The target is vacuolar protein-sorting protein 36 from Bacillus, or possibly one domain of it. Its binding site combines a helical face with a neighboring strand and nearby loops, and the binder is a helical miniprotein of 94 residues. All structures and binding changes described here come from computation, and none has been measured.

Target sequence: MGVAWQYFRQYEIVKHEENGFDYMIRYLDGDKLLLTYLTSGNITGVFSSFNIDIPMYCEFDPPNSGVLELVSPIKIIKVCENVIKILKEETNPEFTDSSNEEKWRLWSPDDLSNYKCDTIEDLNNRFIRQLICIQKLSRQGFYFVKNID

Starting binder: MSAKEQAEALFLVLVNLISLVNQMIHEIDDHDSEKYQELYDQIMENLPEDSNSEAAQVIRDLADELEEIISEPDPDEDDLQDLSDAMWDTNVEM

The predicted pose of the binder on its target:
Amino acid sequence: MGVAWQYFRQYEIVKHEENGFDYMIRYLDGDKLLLTYLTSGNITGVFSSFNIDIPMYCEFDPPNSGVLELVSPIKIIKVCENVIKILKEETNPEFTDSSNEEKWRLWSPDDLSNYKCDTIEDLNNRFIRQLICIQKLSRQGFYFVKNID
Amino acid sequence: MSAKEQAEALFLVLVNLISLVNQMIHEIDDHDSEKYQELYDQIMENLPEDSNSEAAQVIRDLADELEEIISEPDPDEDDLQDLSDAMWDTNVEM
């Protein structure tokens, strides 16, 4: 399944009643929308390579003992700009895994078949479309969390 | 509603329609017209009804195509992929 990105703008942070110590997001103005069908799993890895960790949030397993820290839309916009530029200059760019500093390529040999694309350039164009969408959402003031669905 | 607010609402409707189409592609072997129609209806509730812009007309046309595919018992994945690409192109241009 993988990790779905959710976006929201109007929210409040409320104390989790059953556990008594942690906070949860209450979305005020609409349902969660899942970006999983807009985004590839590589989006999370690319953001992590730029030291941007989109927070994990699950209403059935809220974060331990701390305030949920949302990533500033400005930081997300900047990563989107940087990655779009890289993808326009390189066919299959290499990123560095932030946790172990090992390098990884954006696309694996299986991705053409898995996404039914003819070329890596087609994969890049779809990835750029996703980044543009995320960037536009961030410009409108949306925040993101990752959810396990 | 201001022109800026209409553009934002249209953008969000389009983002949600793209997500639905891609869900339908992902689940092509388990197509569920009733489920997708309910999701479609929820998305379209947010469409600005009185917008006369070119973008609004394009989005309504794309939404109509999607609703026809939703009603099919065994839709063609290629038709959905073509629709997804058209929606993405519209989204980028907005």

Trial 1 introduces E8R, I18T and Q42D. In binder helix 1, Glu8 forms a salt bridge with target Arg9 and rests against Gln140, while Ile18 grazes target Leu38. Gln42, in helix 2, has no lasting contact. With these mutations, binding is expected to stay about level, and the starting design is retained. Arg8 keeps the Gln140 contact but brings its positive charge near Arg9, and neither Thr18 nor Asp42 engages the target. The salt bridge appears dispensable in this combination.

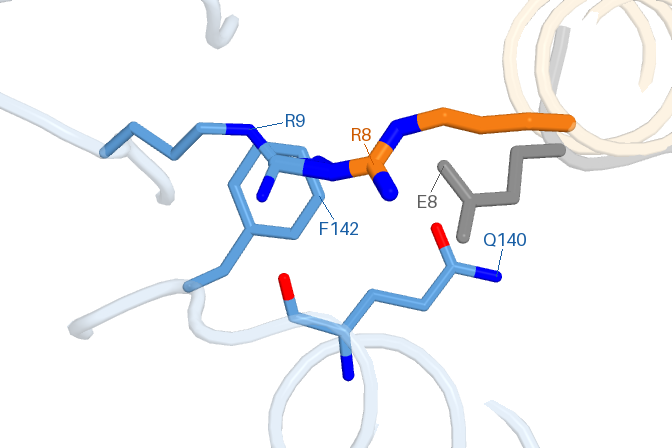
E8R beside target Arg9, Gln140 and Phe142, with the old side chain gray, the new one orange and target residues blue. In every panel, a dashed line is a polar contact in that particular model; a bond that most other predictions lack is treated as absent in the text.

Trial 2 combines Q23G and N91W. Gln23 in helix 1 lies against target Tyr37, and Asn91 in helix 4 makes a backbone hydrogen bond with target Lys136. For this variant, predicted binding deteriorates sharply. No reliable pose emerges, so explanations are tentative: glycine may weaken the helix, or tryptophan may crowd the interface.

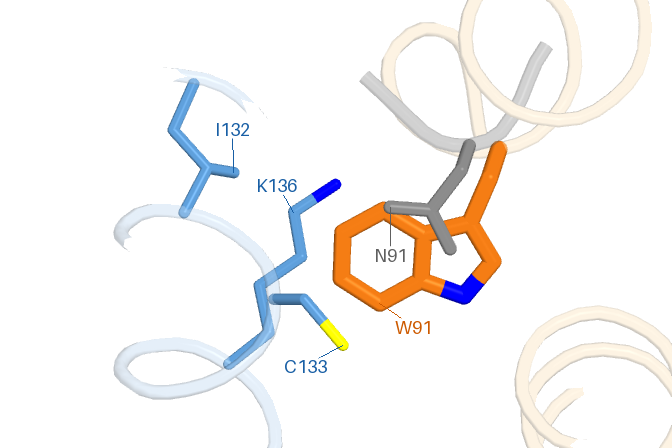
N91W with target Ile132, Cys133 and Lys136.

Trial 3 tests E8Q, N16D and D29G. Glu8 pairs with target Arg9, Asn16 in helix 1 hydrogen-bonds to target Tyr7, and Asp29 lies in a loop without steady contact. The modelled affinity is greatly lowered, and the binder cannot be placed with confidence. A new charge at position 16 could be costly to bury, but its effect cannot be separated from the others.

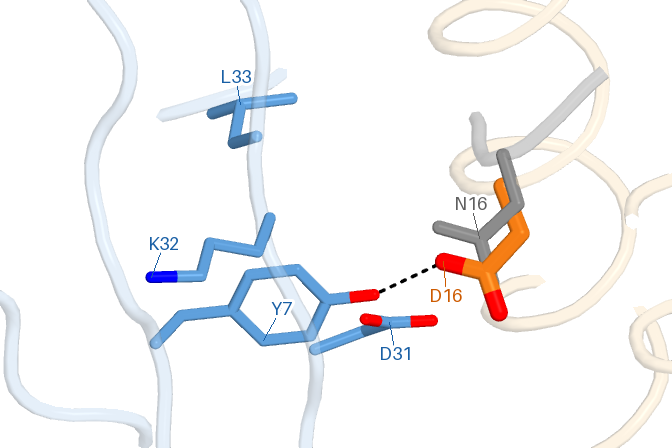
N16D with target Tyr7, Asp31, Lys32 and Leu33.

Trial 4 makes D89N and N91V in helix 4. Asp89 forms a salt bridge with target Arg129, and Asn91 bonds through its backbone to Lys136. The variant is predicted to engage the target more strongly and becomes the best design so far. Asn89 hydrogen-bonds to Arg129, while Val91 keeps the backbone bond and adds packing against target Cys133. A compact nonpolar group plausibly suits that cysteine, although either mutation could supply the gain, which comes despite a few lost contacts elsewhere.

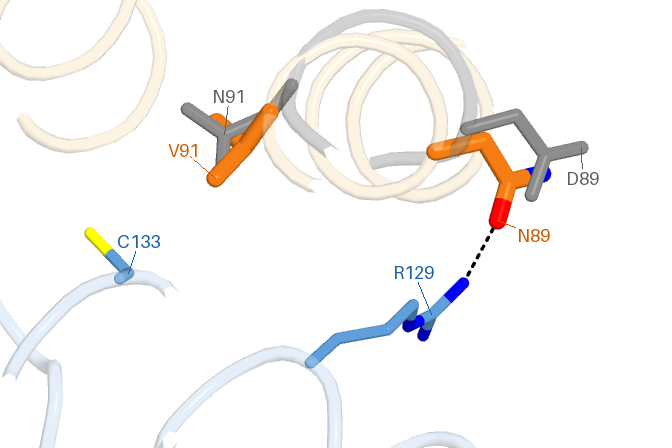
N91V and D89N with target Arg129 and Cys133.

Trial 5 applies N16L, S19Q and V91Y. Asn16 bonds to target Tyr7, Ser19 lightly brushes Tyr7 and the target strand from Leu34 to Thr36, and Val91 sits against Cys133. Binding is expected to fall far below that of the best design so far, and the pose is uncertain. As with tryptophan earlier, an aromatic ring may be too large for position 91, though neither was tested alone.

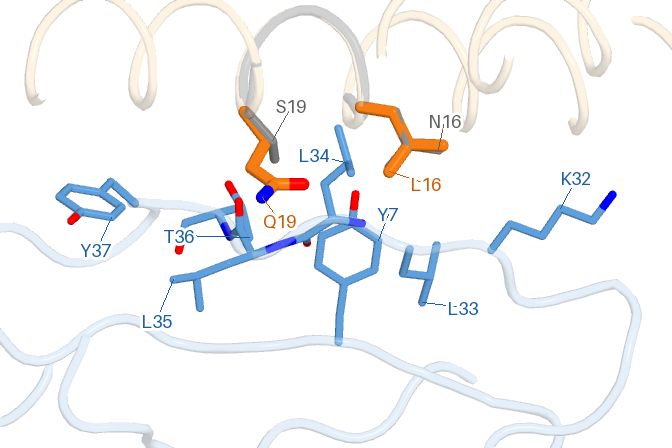
S19Q and N16L, laid onto the earlier design's pose, with target Tyr7 and Lys32 through Tyr37.

Trial 6 brings in N16Q, N22Q and L47F. In helix 1, Asn16 bonds to target Tyr7 and Asn22 packs against Tyr37, whereas the loop residue Leu47 has no regular contact. Predicted binding improves, and all three mutations are carried forward. Gln16 only skims target Tyr7 and Leu33, Gln22 settles against Thr36, and Phe47 does not engage the target. The longer amide at position 22 may fit the strand better, and the hydrogen bond to Tyr7 seems unnecessary.

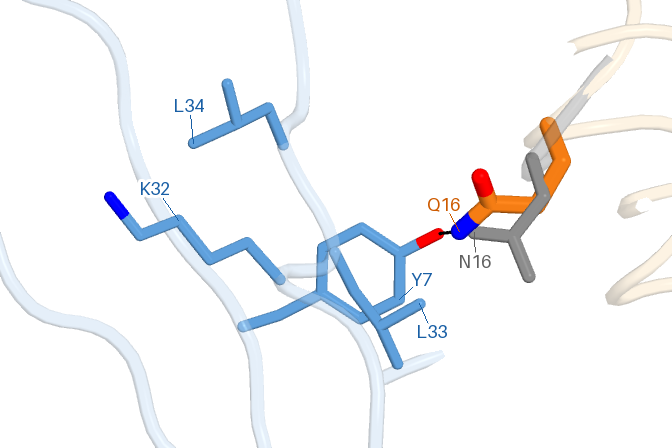
N16Q with target Tyr7, Lys32, Leu33 and Leu34.

Trial 7 consists of F11Y, V15T and M94L. In helix 1, Phe11 packs against target Cys133, Lys136 and Leu137, and Val15 against Tyr7 and Cys133. The terminal Met94 just reaches Lys136. Computed affinity is much lower than for the best design so far, with no dependable pose. Both helix 1 mutations put a hydroxyl into largely nonpolar packing, where shedding water without gaining a hydrogen bond would probably be costly.

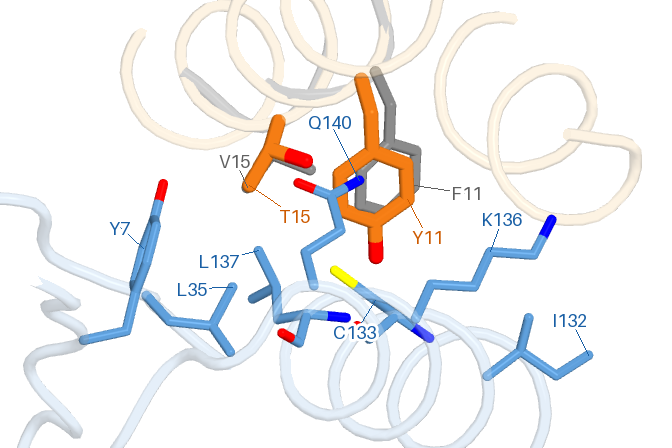
F11Y and V15T, laid onto the earlier design's pose, with target residues including Tyr7, Leu35, Cys133, Lys136 and Leu137.

Trial 8 introduces A3E, L39K and A55T, in helices 1, 2 and 3 respectively. None of the original residues touches the target consistently. This variant is predicted to bind more strongly and becomes the best design so far. The new residues also lack steady contacts, although binder Leu12 now packs against target Gln140. The contacts do not readily explain the gain, which may arise indirectly through the binder's fold.

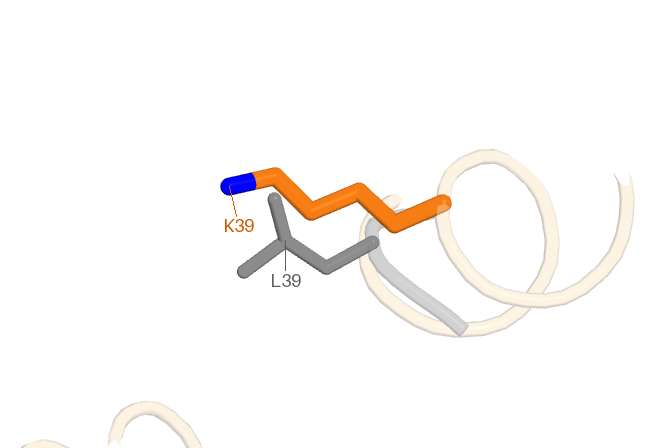
L39K, with no target residue close enough to be drawn.

Trial 9 pairs L12I with Q22M. Leu12 in helix 1 lies against target Gln140 and Phe142, while Gln22 packs on Thr36 and by now hydrogen-bonds to its backbone. With this pair, binding is expected to decrease, and the mutations are dropped. Ile12 keeps Phe142 but trades Gln140 for Leu33, Met22 loses hold of the target, and binder Val15 parts from target Leu33 and Leu35. Methionine cannot replace the amide's hydrogen bond, which may account for some of the decline.

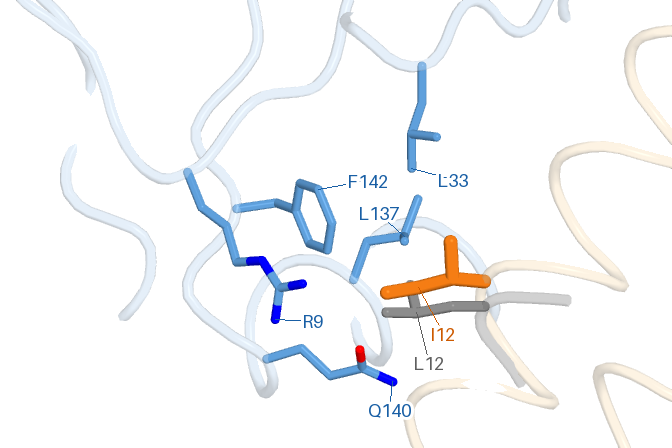
L12I with target Arg9, Leu33, Leu137, Gln140 and Phe142.

Trial 10 tests L12K and S19N. Leu12 contacts target Gln140 and Phe142, and Ser19 now hydrogen-bonds to the backbone of target Leu34. Predicted binding deteriorates markedly. Asn19 preserves the backbone bond, but Lys12, while still touching Phe142, places a positive charge near target Arg9. Repulsion at an otherwise hydrophobic position is a likely contributor, though the larger residue at position 19 may also disturb the fit.

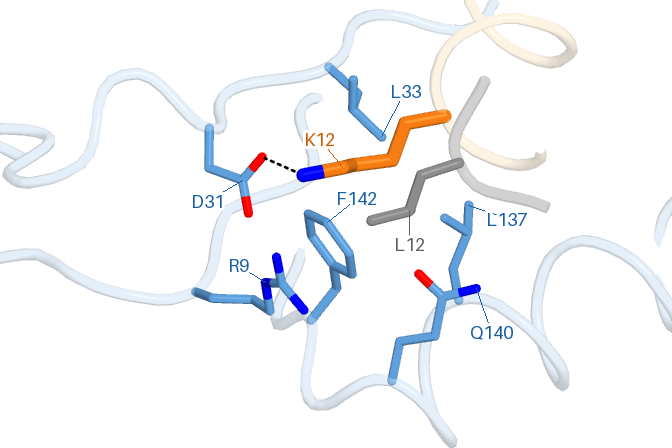
L12K with target residues including Arg9, Leu33, Gln140 and Phe142.

Trial 11 combines Q16R, D74N and W88R. Gln16 grazes target Leu33, the loop residue Asp74 has no stable contact, and Trp88 in helix 4 spans target Tyr37, Arg129, Gln130 and Cys133. The modelled affinity is greatly lowered. Arg16 packs against Leu33 and Asn74 remains unengaged, while Arg88 replaces the indole's packing with a hydrogen bond to the Thr36 backbone. Losing the broad ring that links the target's strand and helix is the most plausible cause.

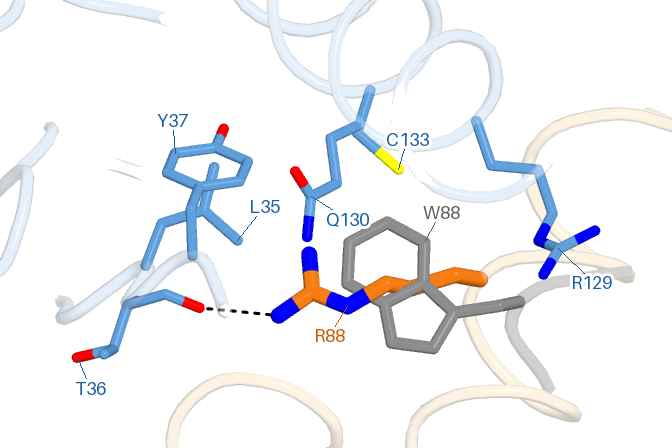
W88R with target Leu35, Thr36, Tyr37, Arg129, Gln130 and Cys133.

Trial 12 applies E8I, L12I and Q22R. Glu8, no longer paired with target Arg9, rests on Gln140, Leu12 contacts Gln140 and Phe142, and Gln22 bonds to the Thr36 backbone. The variant is predicted to bind less strongly than the best design so far. The pose shifts, with Ile8 staying on Gln140 and Ile12 again exchanging Gln140 for Leu33. Arg22 moves onto target Tyr37, near the like charge of Arg126. Both L12I variants also remove Gln22, so either change could underlie their decline.

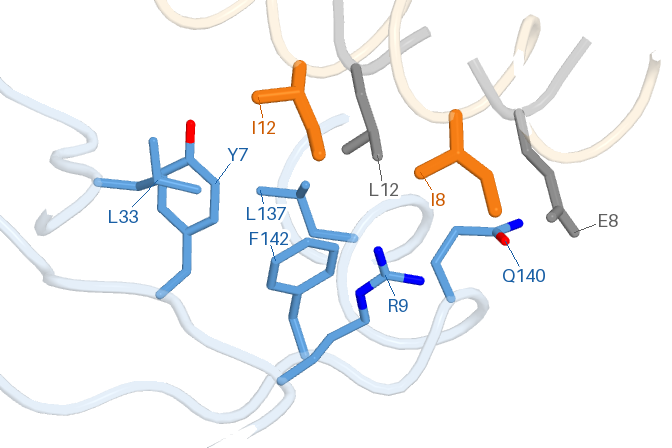
L12I and E8I with target residues including Arg9, Leu33, Gln140 and Phe142.

Trial 13 makes E8D, L12S and V92A. Glu8 and Leu12 share target Gln140, Leu12 also covers Phe142, and Val92 in helix 4 packs against target Arg129 and Ile132. Binding is expected to decrease steeply. Asp8 and Ala92 retain only glancing contacts, and Ser12 has no steady partner. The binder shifts, and its Asp85 exchanges a salt bridge with target Arg129 for one with Arg126. Shortening all three side chains probably leaves too little packing to hold the pose.

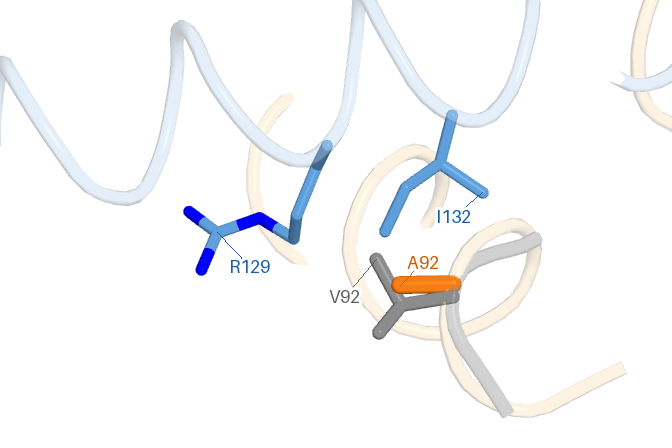
V92A with target Arg129 and Ile132.

Trial 14 pairs E8R with M94N. Glu8 lies against target Gln140, and Met94 has only slight contact with target Lys136. Predicted binding deteriorates substantially. Asn94 remains marginal, while Arg8 touches Gln140 and presses against the like-charged Arg9, and binder Gln22 loses its bond to Thr36. Repulsion may contribute, but the trial 1 variant tolerated E8R, so any penalty seems to depend on the surrounding design, and M94N cannot be excluded.

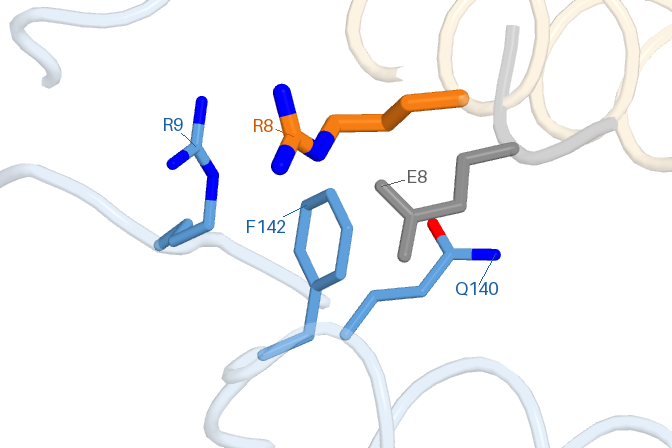
E8R with target Arg9, Gln140 and Phe142.

Trial 15 introduces E8T, L12F and S19V. Glu8 contacts target Gln140, Leu12 contacts Gln140 and Phe142, and Ser19 bonds to the Leu34 backbone. Computed affinity falls well below that of the best design so far. Thr8 hardly reaches the target, Phe12 lies against Asp31 and Phe142, and Val19 packs on Leu35 without the hydrogen bond. Binder Gln22 also leaves Thr36, suggesting that the new nonpolar contacts do not make up for the lost bonds along the strand.

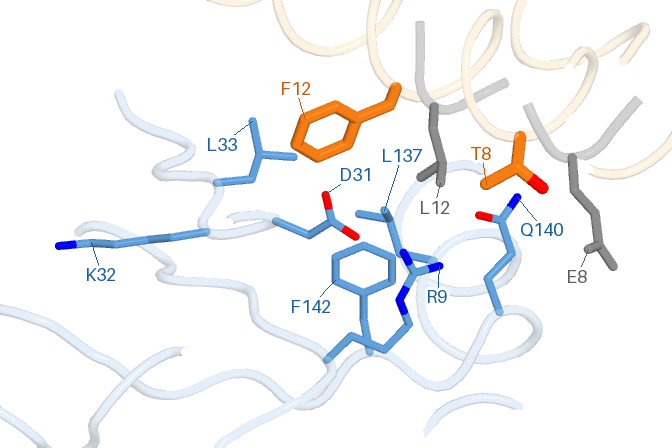
L12F and E8T with target residues including Arg9, Asp31, Leu33, Gln140 and Phe142.

The best design overall comes from trial 8 and carries A3E, N16Q, N22Q, L39K, L47F, A55T, D89N and N91V. Its interface is modelled with confidence, and its predicted binding is far stronger than that of the starting design.

Final binder: MSEKEQAEALFLVLVQLISLVQQMIHEIDDHDSEKYQEKYDQIMENFPEDSNSETAQVIRDLADELEEIISEPDPDEDDLQDLSDAMWNTVVEM

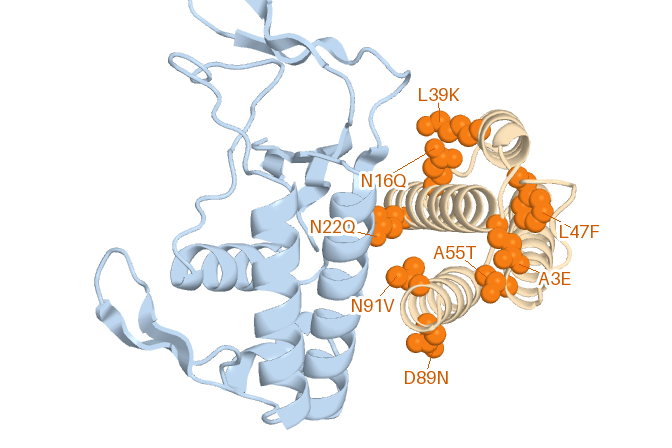
The final complex, with the target pale blue, the binder pale orange and side chains that differ from the start as orange spheres.

The predictions favor a hydrophobic center built from binder helices 1 and 4, although no mutation was tested alone. In helix 1, this means Phe11 against target Cys133, Lys136 and Leu137, Leu12 against Gln140 and Phe142, and Val15 against Leu33 and Leu35. In helix 4, it means a broad aromatic at position 88, between target Tyr37 and the helix bearing Arg129, and compact nonpolar side chains such as valine at 91 and 92, against Cys133 and Ile132.

Around that center, the favored residues are polar: Ser19 and Gln22 hydrogen-bond to the target backbone at Leu34 and Thr36, Asp85 pairs with Arg129, and Glu8 rests on Gln140. The predictions argue against polar or charged replacements in the center, aromatic rings at position 91, shrinking the packing side chains and giving up the bonds to the strand. Positive charge near target Arg9 or Arg126 also calls for caution.